Q: What surface does this minibinder cover on its target, pantoate–beta-alanine ligase from Ochrophyta?

Target: MYTPSHRCYVVPEGFEHLAEGKSRPGHFKGVATIVTKLFGIVQPTKAYFGQKDAMQCVLMRRLVEDLNLPPAIVVCDTVREKDGLAMSSRNAYLSQHERSAAPVVYKSLRAAEQAFCNSETSISAAELRKIVRDVLAREELIHTVEYVSVARKDTMEELEDIVQPNEGAVISLAVRLGKVRLIDNVII

Starting binder: MTREEAKEIVRSLREEFDNILPPEEVDEEEIEEVLNRGADEVPVMIFELDDGSHLLVEIPDPDDN

In silico complex, binder last:
């Protein structure tokens, strides 16, 4: 679809400074442009996306809303292995030893979710991030925690202080387990 | 647009992105599973067309190539 003379792009603002956007410069401009072109060519009535890529889902909603595009965006829940690991083709690159450690990713998010649900009052975003990081730190095979984000559901902007029980959040992460980059999130 | 027309248009994208698989029809009850498994390291989405059919479409990764 890109000819040598291609000049027009869809440039979403505000994604480059967010967690996943920092890790992947130019990615969201590329996705926004390509998906907009596909919407124009195919003209679907609905487009379905998986929640595992939370920022992509926010981008798709903003795209159709801001540009008045016809498709309805439908976000589907993450499907998981029996041990909670989010399904991904990247999982095939994990060694047997790394694969046995991979469930720590979802466990860290579940721990923060449980802390949020068990709180009778508001809980801070910083405390939720700490819970996630502390669980991840117990696993030696996690080489890098690229980010832990506690963010608004509608924008993915980081929450500064309190996560209100009636508003919730998206808790998301990216880590390196061996050479494999894993992403995941939970919605609270 | 018809399902066959949509498939043909998406197939033409192969000239721009050599690694894109042909679009596949997906049963409605399989949508969530198919989205989460993905196709061979390439992100995917599913389009619902005018006739209510569903078409699996790869999202060409701008970071590849």
């Amino acid at each position: 679809m890109y000819t040598p003379s291609h000049r027009c792009y869809v440039v979403p603002e505000g994604f480059e400074h967010l967690a996943e956007g920092k890790s992947r410069p130019g990615h969201f401009k590329g996705v926004a442009t390509i998906v907009t072109k596909l919407f124009g060519i195919v003209q679907p009535t609905k487009a379905y996306f998986g929640q595992k890529d939370a920022m992509q889902c926010v981008l798709m909603r903003r795209l159709v809303e801001d540009l008045n595009l016809p498709p309805a965006i439908v976000v589907c829940d993450t499907v998981r292995e029996k041990d909670g690991l989010a399904m991904s083709s990247r999982n095939a690159y994990l060694s047997q030893h790394e694969r046995s450690a991979a469930p720590v990713v979802y466990k860290s998010l579940r721990a923060a979710e449980q802390a949020f649900c068990n709180s009778e009052t508001s809980i801070s975003a910083a405390e939720l991030r700490k819970i996630v990081r502390d669980v991840l730190a117990r696993e030696e095979l996690i080489h890098t925690v690229e980010y832990v984000s506690v963010a608004r559901k509608d924008t993915m902007e980081e929450l500064e202080d309190i996560v209100q029980p009636n508003e919730g959040a998206v808790i998301s992460l990216a880590v390196r387990l061996g050479k494999v980059r894993l992403i995941d999130n939970v919605i609270i | 647009m018809t399902r066959e027309e949509a498939k043909e248009i998406v197939r033409s994208l192969r000239e721009e992105f050599d690694n894109i698989l042909p679009p596949e029809e997906v049963d409605e009850e399989e949508i969530e599973e198919v989205l989460n498994r993905g196709a061979d390291e390439v992100p995917v989405m599913i389009f619902e067309l005018d006739d209510g059919s569903h078409l699996l479409v790869e999202i060409p990764d701008p970071d590849d190539n």

A: It covers a largely hydrophobic helix face, the neighbouring strand edge and nearby loops. All structures and outcomes here are computed, with each effect judged by comparing predicted interfaces rather than by measurement. Each step is set against the running best, and residues are the binder's unless assigned to the target.

Q: Would Glu16→Val, Leu35→Met, Met45→Leu and Pro60→Trp be a step backward for this binder?

A: Yes, predicted binding worsens. Met35 in the second helix loses target Cys76, Leu45 in the first strand loses target Leu38, and Trp60 gives up proline's loop contact with target Ile34. Thinner hydrophobic packing probably outweighs a new salt bridge from Asp40 to target Arg90.

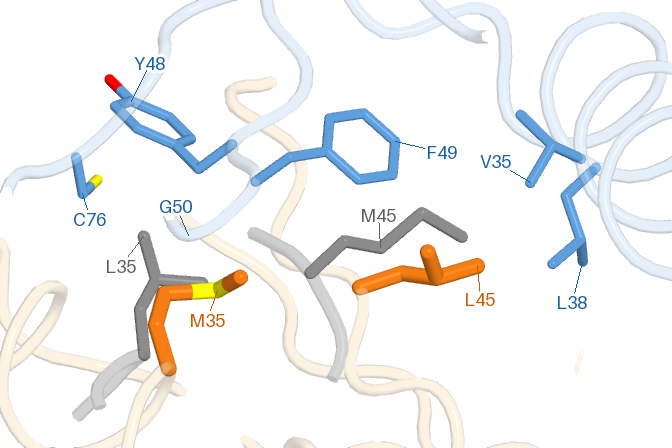
Leu35→Met and Met45→Leu near target Leu38, Phe49 and Cys76, with old side chains gray, new ones orange and target residues blue. In every panel, a dashed line is a polar contact in that particular model; some don't hold up in repeat predictions, and the text doesn't count them.

Q: Assume Met1→Phe, Glu16→Lys, Ile31→Leu and Phe47→Tyr were introduced. Is binding predicted to drop?

A: Yes, sharply, and the model cannot place the binder reliably. In the first strand, Phe47 nestles among target Leu38, Phe39, Val42, Pro44 and Ala47. Tyrosine might bury an unpaired hydroxyl there, though Met1's contact with target Val42 and Ile31's with target Tyr48 are also at stake.

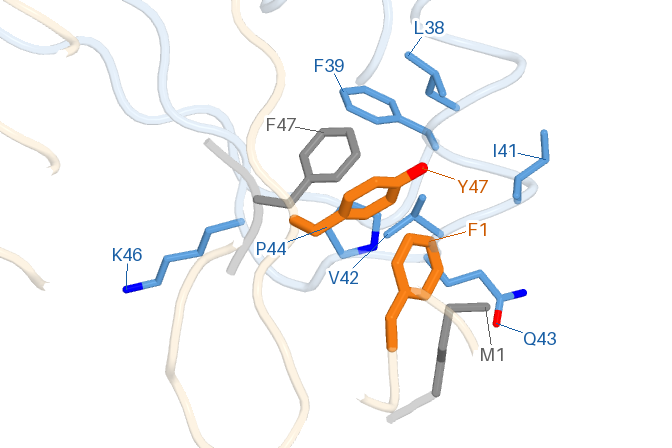
Phe47→Tyr and Met1→Phe, overlaid on the earlier pose, near target Leu38, Phe39 and Val42.

Q: Suppose Ile46→Tyr and Leu49→Met were present. Would this become a poorer binder?

A: Yes, a far poorer one in the prediction, with no dependable placement. Ile46 lies against target Tyr48 and pairs with it through the backbone, while Leu49 only grazes the target. A large ring might crowd that strand pairing.

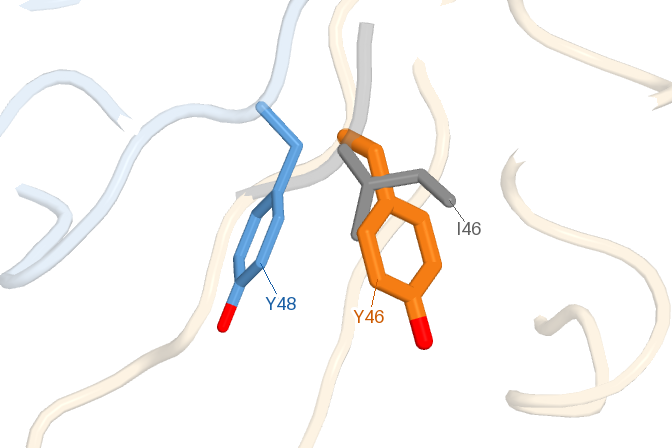
Ile46→Tyr beside target Tyr48.

Q: Is this binder improved by Leu35→Phe and Ile59→Gln?

A: It appears not; predicted binding worsens and the pose is uncertain. Leu35 sits against target Tyr48, Phe49 and Cys76, and loop residue Ile59 also meets that Phe49. Extra bulk or added polarity could disturb this hydrophobic cluster.

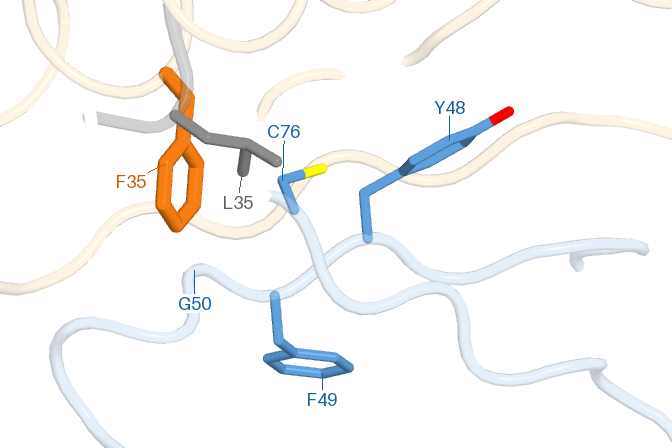
Leu35→Phe near target Tyr48, Phe49 and Cys76.

Q: Would Phe17→Tyr, Glu48→Gln, Asp50→Tyr and Glu58→Asp set the binder back?

A: No, the prediction is more like standing still. Gln48 loses a hydrogen bond to target Tyr48 but keeps the backbone pairing with target Thr45 and Lys46. Tyr17 gains a hydrogen bond to target Met1, and the other two remain peripheral. Gains and losses may cancel, and the starting design stays the running best.

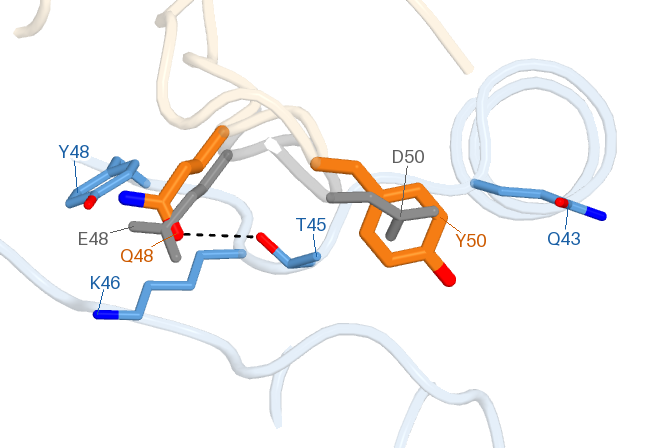
Glu48→Gln and Asp50→Tyr near target Thr45, Lys46 and Tyr48.

Q: Assume Glu16→Gly, Asn36→Glu, Glu41→Asp and Phe47→Tyr were introduced. Is binding predicted to drop?

A: Yes, steeply, with no trustworthy pose. Asn36 normally hydrogen-bonds to target Val79's backbone, and Glu41 to target Tyr93. Tyrosine at 47 is again a suspect, but those bonds may suffer too, and glycine can loosen the first helix.

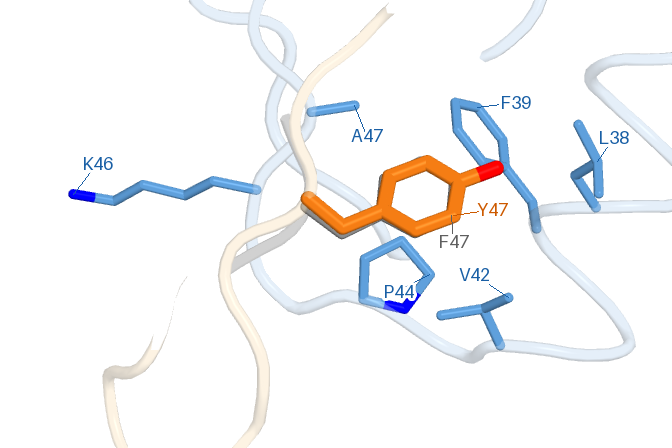
Phe47→Tyr near target Leu38, Phe39 and Val42.

Q: Suppose Ile31→Ser and Phe47→Trp were present. Would this become a poorer binder?

A: Yes, a poorer one is predicted, its position unresolved. Serine offers little to replace Ile31's packing against target Tyr48, and tryptophan may be too large for Phe47's pocket.

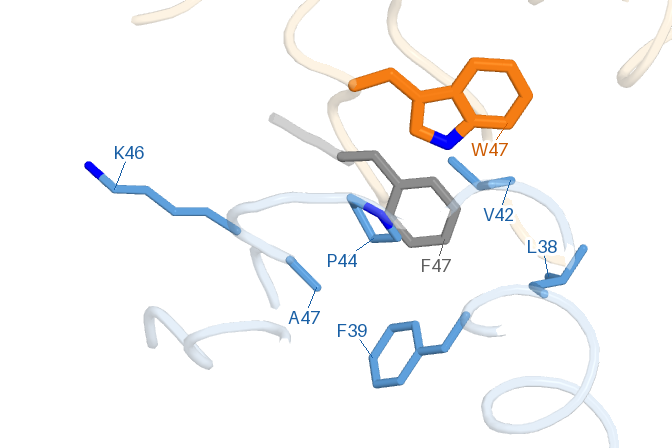
Phe47→Trp near target Leu38, Phe39 and Pro44.

Q: Is this binder improved by Glu32→Leu, Glu33→Ser and Leu35→Ser?

A: It appears not; modelled binding worsens, without a settled pose. Leu32 removes a negative charge near target Asp77, but any benefit is plausibly outweighed by putting small, polar serine in Leu35's hydrophobic site.

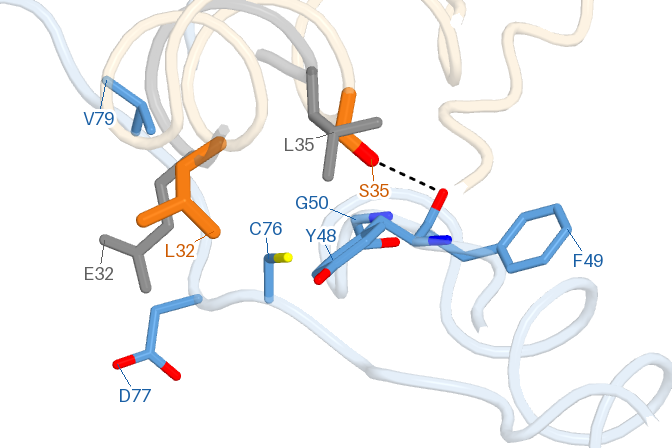
Glu32→Leu and Leu35→Ser near target Tyr48, Phe49, Cys76 and Asp77.

Q: Would Glu16→Asp and Leu35→His be a step backward?

A: Yes, predicted binding worsens, and the placement is doubtful. Glu16 only brushes the target's N-terminus, so a polar ring in Leu35's hydrophobic site is the likelier cause, although aspartate also suits helices less well.

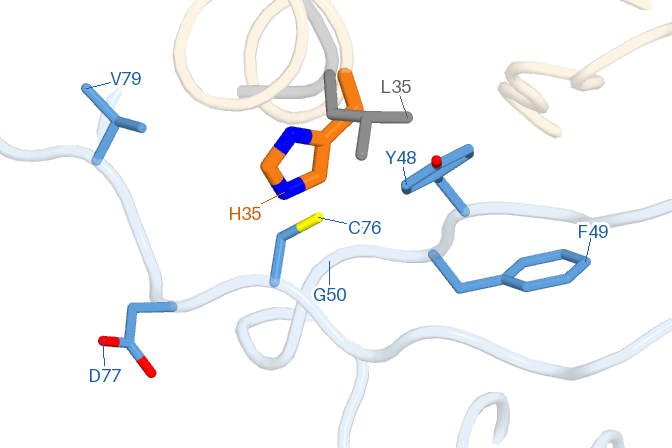
Leu35→His near target Tyr48, Phe49 and Cys76.

Q: Assume Phe47→Ile, Glu48→Trp, Leu49→Ser and Ile59→Ser were introduced. Is binding predicted to drop?

A: Yes, greatly, and no reliable pose emerges. Three consecutive strand residues change, including Glu48, whose side chain hydrogen-bonds to target Thr45 and Tyr48. Ile59's hydrophobic side chain goes too, so no single mutation can be blamed.

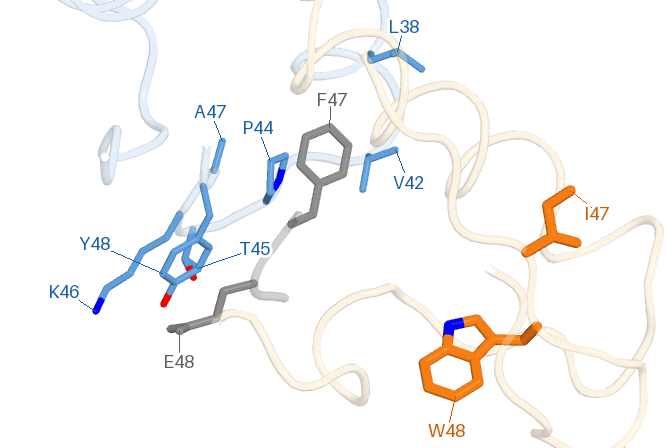
Phe47→Ile and Glu48→Trp, overlaid on the earlier pose, near target Pro44, Thr45 and Tyr48.

Q: Suppose Ile9→Val, Glu32→Gln and Ala39→Gly were present. Would this become a poorer binder?

A: No, a better one is predicted, and it becomes the running best. In the first helix, Val9 meets target Val42 instead of Ile41. Gln32 still touches target Cys76, without the like charge near target Asp77. Gly39 has no steady contact but may let its loop adjust: Glu41 trades target Tyr93 for a salt bridge with target Arg90 and a backbone hydrogen bond to target Arg24. The credit cannot be divided.

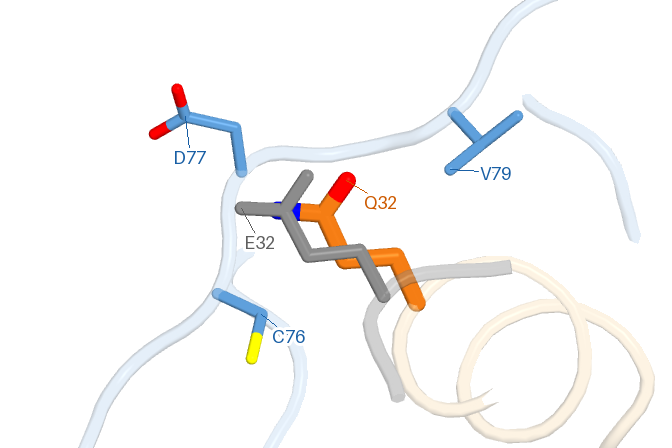
Glu32→Gln near target Cys76, Asp77 and Val79.

Q: Is this binder improved by Asp40→Lys, Glu41→Leu and Phe47→Ile?

A: It appears not; predicted binding is far worse, with no secure pose. Asp40 and Glu41 form salt bridges with target Lys52 and Arg90. Reversing one charge and removing the other probably suits that positive patch badly, and the pocket residue shrinks as well.

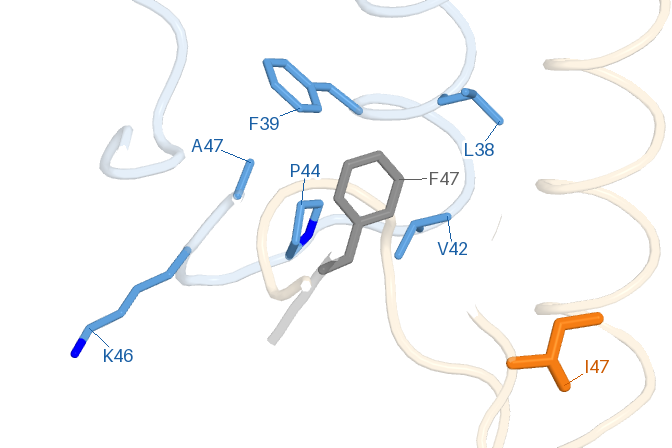
Phe47→Ile, overlaid on the earlier pose, near target Leu38, Phe39 and Val42.

Q: Would Leu35→Met, Arg37→Glu and Glu48→Asp be a step backward?

A: Yes, a large one in the prediction, and the pose is unclear. Shorter Asp48 may not reach target Thr45 and Tyr48, and Leu35 is replaced again. Arg37 bonds to target Ser89 through its backbone, so the effect of reversing its charge is hard to read.

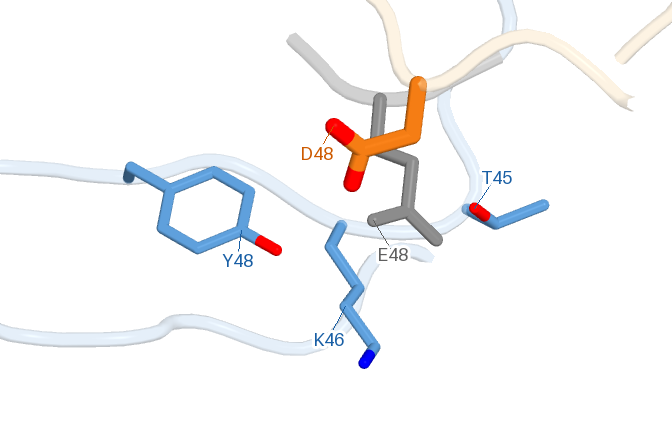
Glu48→Asp, overlaid on the earlier pose, near target Thr45, Lys46 and Tyr48.

Q: Assume Glu33→Gln, Leu35→Glu and Ile46→Val were introduced. Is binding predicted to drop?

A: Yes, it is predicted to drop. Val46 preserves the strand pairing and Gln33 stays marginal. Glu35 loses target Gly50 and Cys76 and sets a charge against target Tyr48 and Phe49, the likeliest cost.

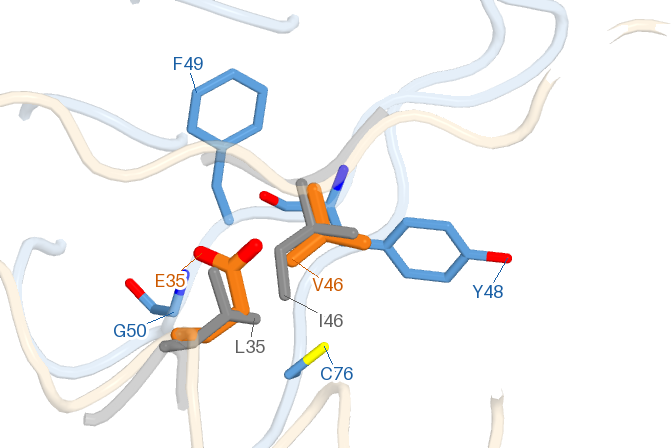
Leu35→Glu and Ile46→Val near target Tyr48, Phe49 and Cys76.

Q: Suppose Arg37→Gln, Met45→Lys, Ile59→Met and Pro62→Leu were present. Would this become a poorer binder?

A: Yes, far poorer by prediction, with no convincing placement. Lysine would bring a charge to where Met45 meets target Val35 and Phe49. The C-terminal loop may also lose its fit, since Ile59 rests on target Ile34 and Leu38, and Pro62 on target Gly30 and Val31.

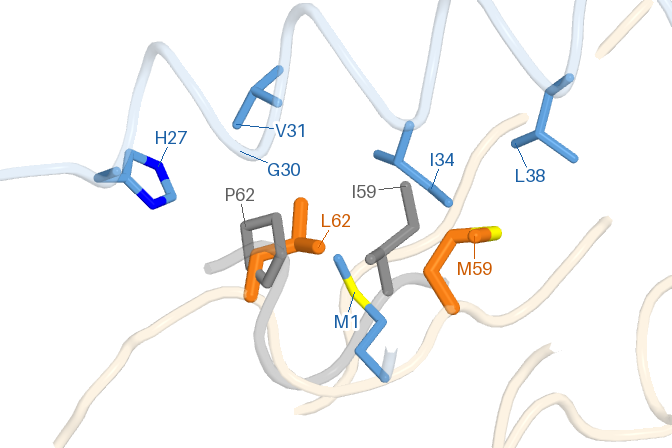
Pro62→Leu and Ile59→Met near target Gly30, Val31, Ile34 and Leu38.

Q: Is this binder improved by Phe47→Ile and Asp63→Ser?

A: It appears so: predicted binding improves, giving a new running best. Ile47 keeps only target Pro44 from the pocket, and Ser63, like the aspartate, merely skims a target loop. Met1 and Val9 gain target Ile41, but the contacts don't readily explain the improvement. Isoleucine is evidently tolerated here, so it need not have caused the earlier losses.

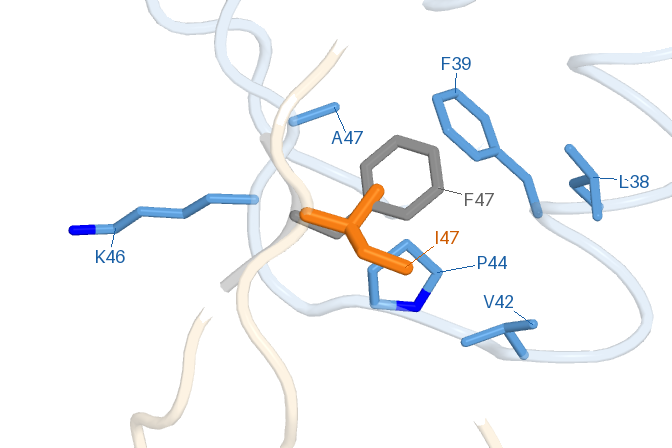
Phe47→Ile near target Leu38, Phe39, Val42 and Pro44.

Q: Would Leu35→Val and Arg37→His be a step backward?

A: Yes, predicted binding worsens. Val35 retains leucine's partners and His37 gains target Met87 and Ser88, while Asn36 loses a hydrogen bond to target Lys52 and Met1 leaves target Ile41. Valine may fill the site less snugly or favor the helix less, but the cause is uncertain.

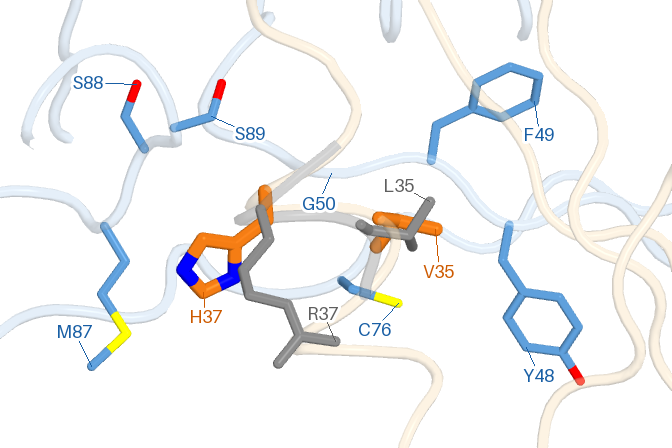
Leu35→Val and Arg37→His near target Tyr48, Phe49, Met87 and Ser88.

Q: Assume Phe17→His, Gln32→Glu, Ile46→Val and Ile47→Phe were introduced. Is binding predicted to drop?

A: No, it's predicted to rise, and these mutations are kept. Phe47 refills its pocket. Loop residue His17 keeps target Tyr2, gives up target Ile34 and hydrogen-bonds to target Lys37, which also gains a salt bridge from Glu16. Val46 and Glu32 hold the same contacts as before. The filled pocket and new polar bonds plausibly both help, though neither is isolated.

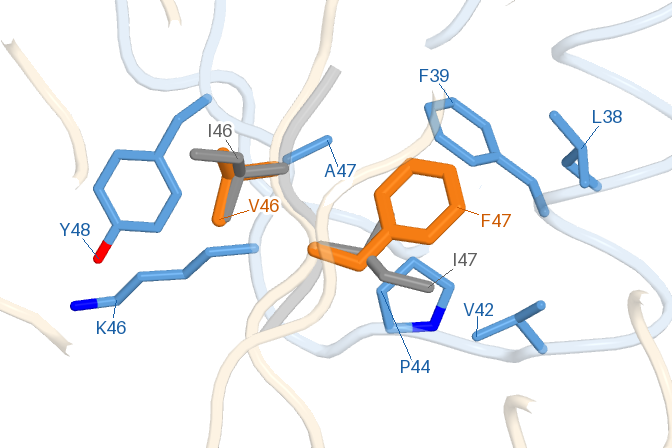
Ile47→Phe and Ile46→Val near target Leu38, Phe39, Val42 and Tyr48.

Q: Which design is best overall?

A: This last one, predicted to bind far better than the start, with a confidently modelled interface. It carries Ile9→Val, Phe17→His, Ala39→Gly, Ile46→Val and Asp63→Ser.

Final binder: MTREEAKEVVRSLREEHDNILPPEEVDEEEIEEVLNRGGDEVPVMVFELDDGSHLLVEIPDPSDN

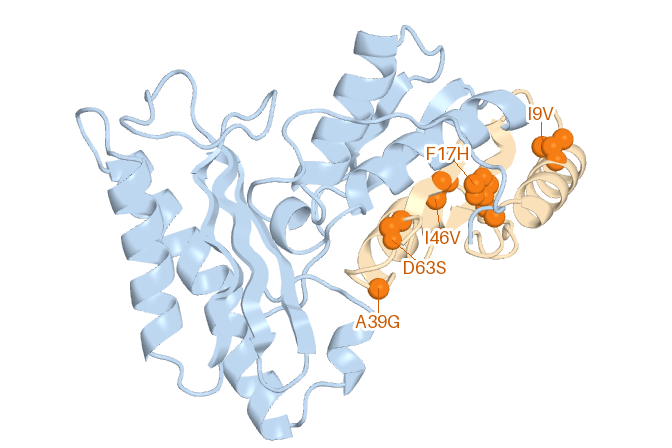
The final complex, with the target pale blue, the binder pale orange and side chains differing from the start as orange spheres.

Q: What does this target want from a binder?

A: The predictions favor a strand paired with target Thr45, Lys46 and Tyr48, with valine or isoleucine at binder position 46 and glutamate or glutamine at 48. Hydrophobic packing flanks it: Phe47 fills the pocket, though isoleucine is tolerated, Met45 meets target Val35 and Phe49, and Leu35 covers target Tyr48, Phe49 and Cys76. Around the rim, they favor acidic Asp40 and Glu41 facing target Lys52 and Arg90, and Glu16 and His17 facing target Lys37.

Mutations always come in groups, so the cautions are inferences. The predictions argue against replacing Leu35, putting tyrosine at 46, putting tyrosine or tryptophan at 47, introducing charge or polarity into the hydrophobic contacts, and stripping the acidic loop of its charge.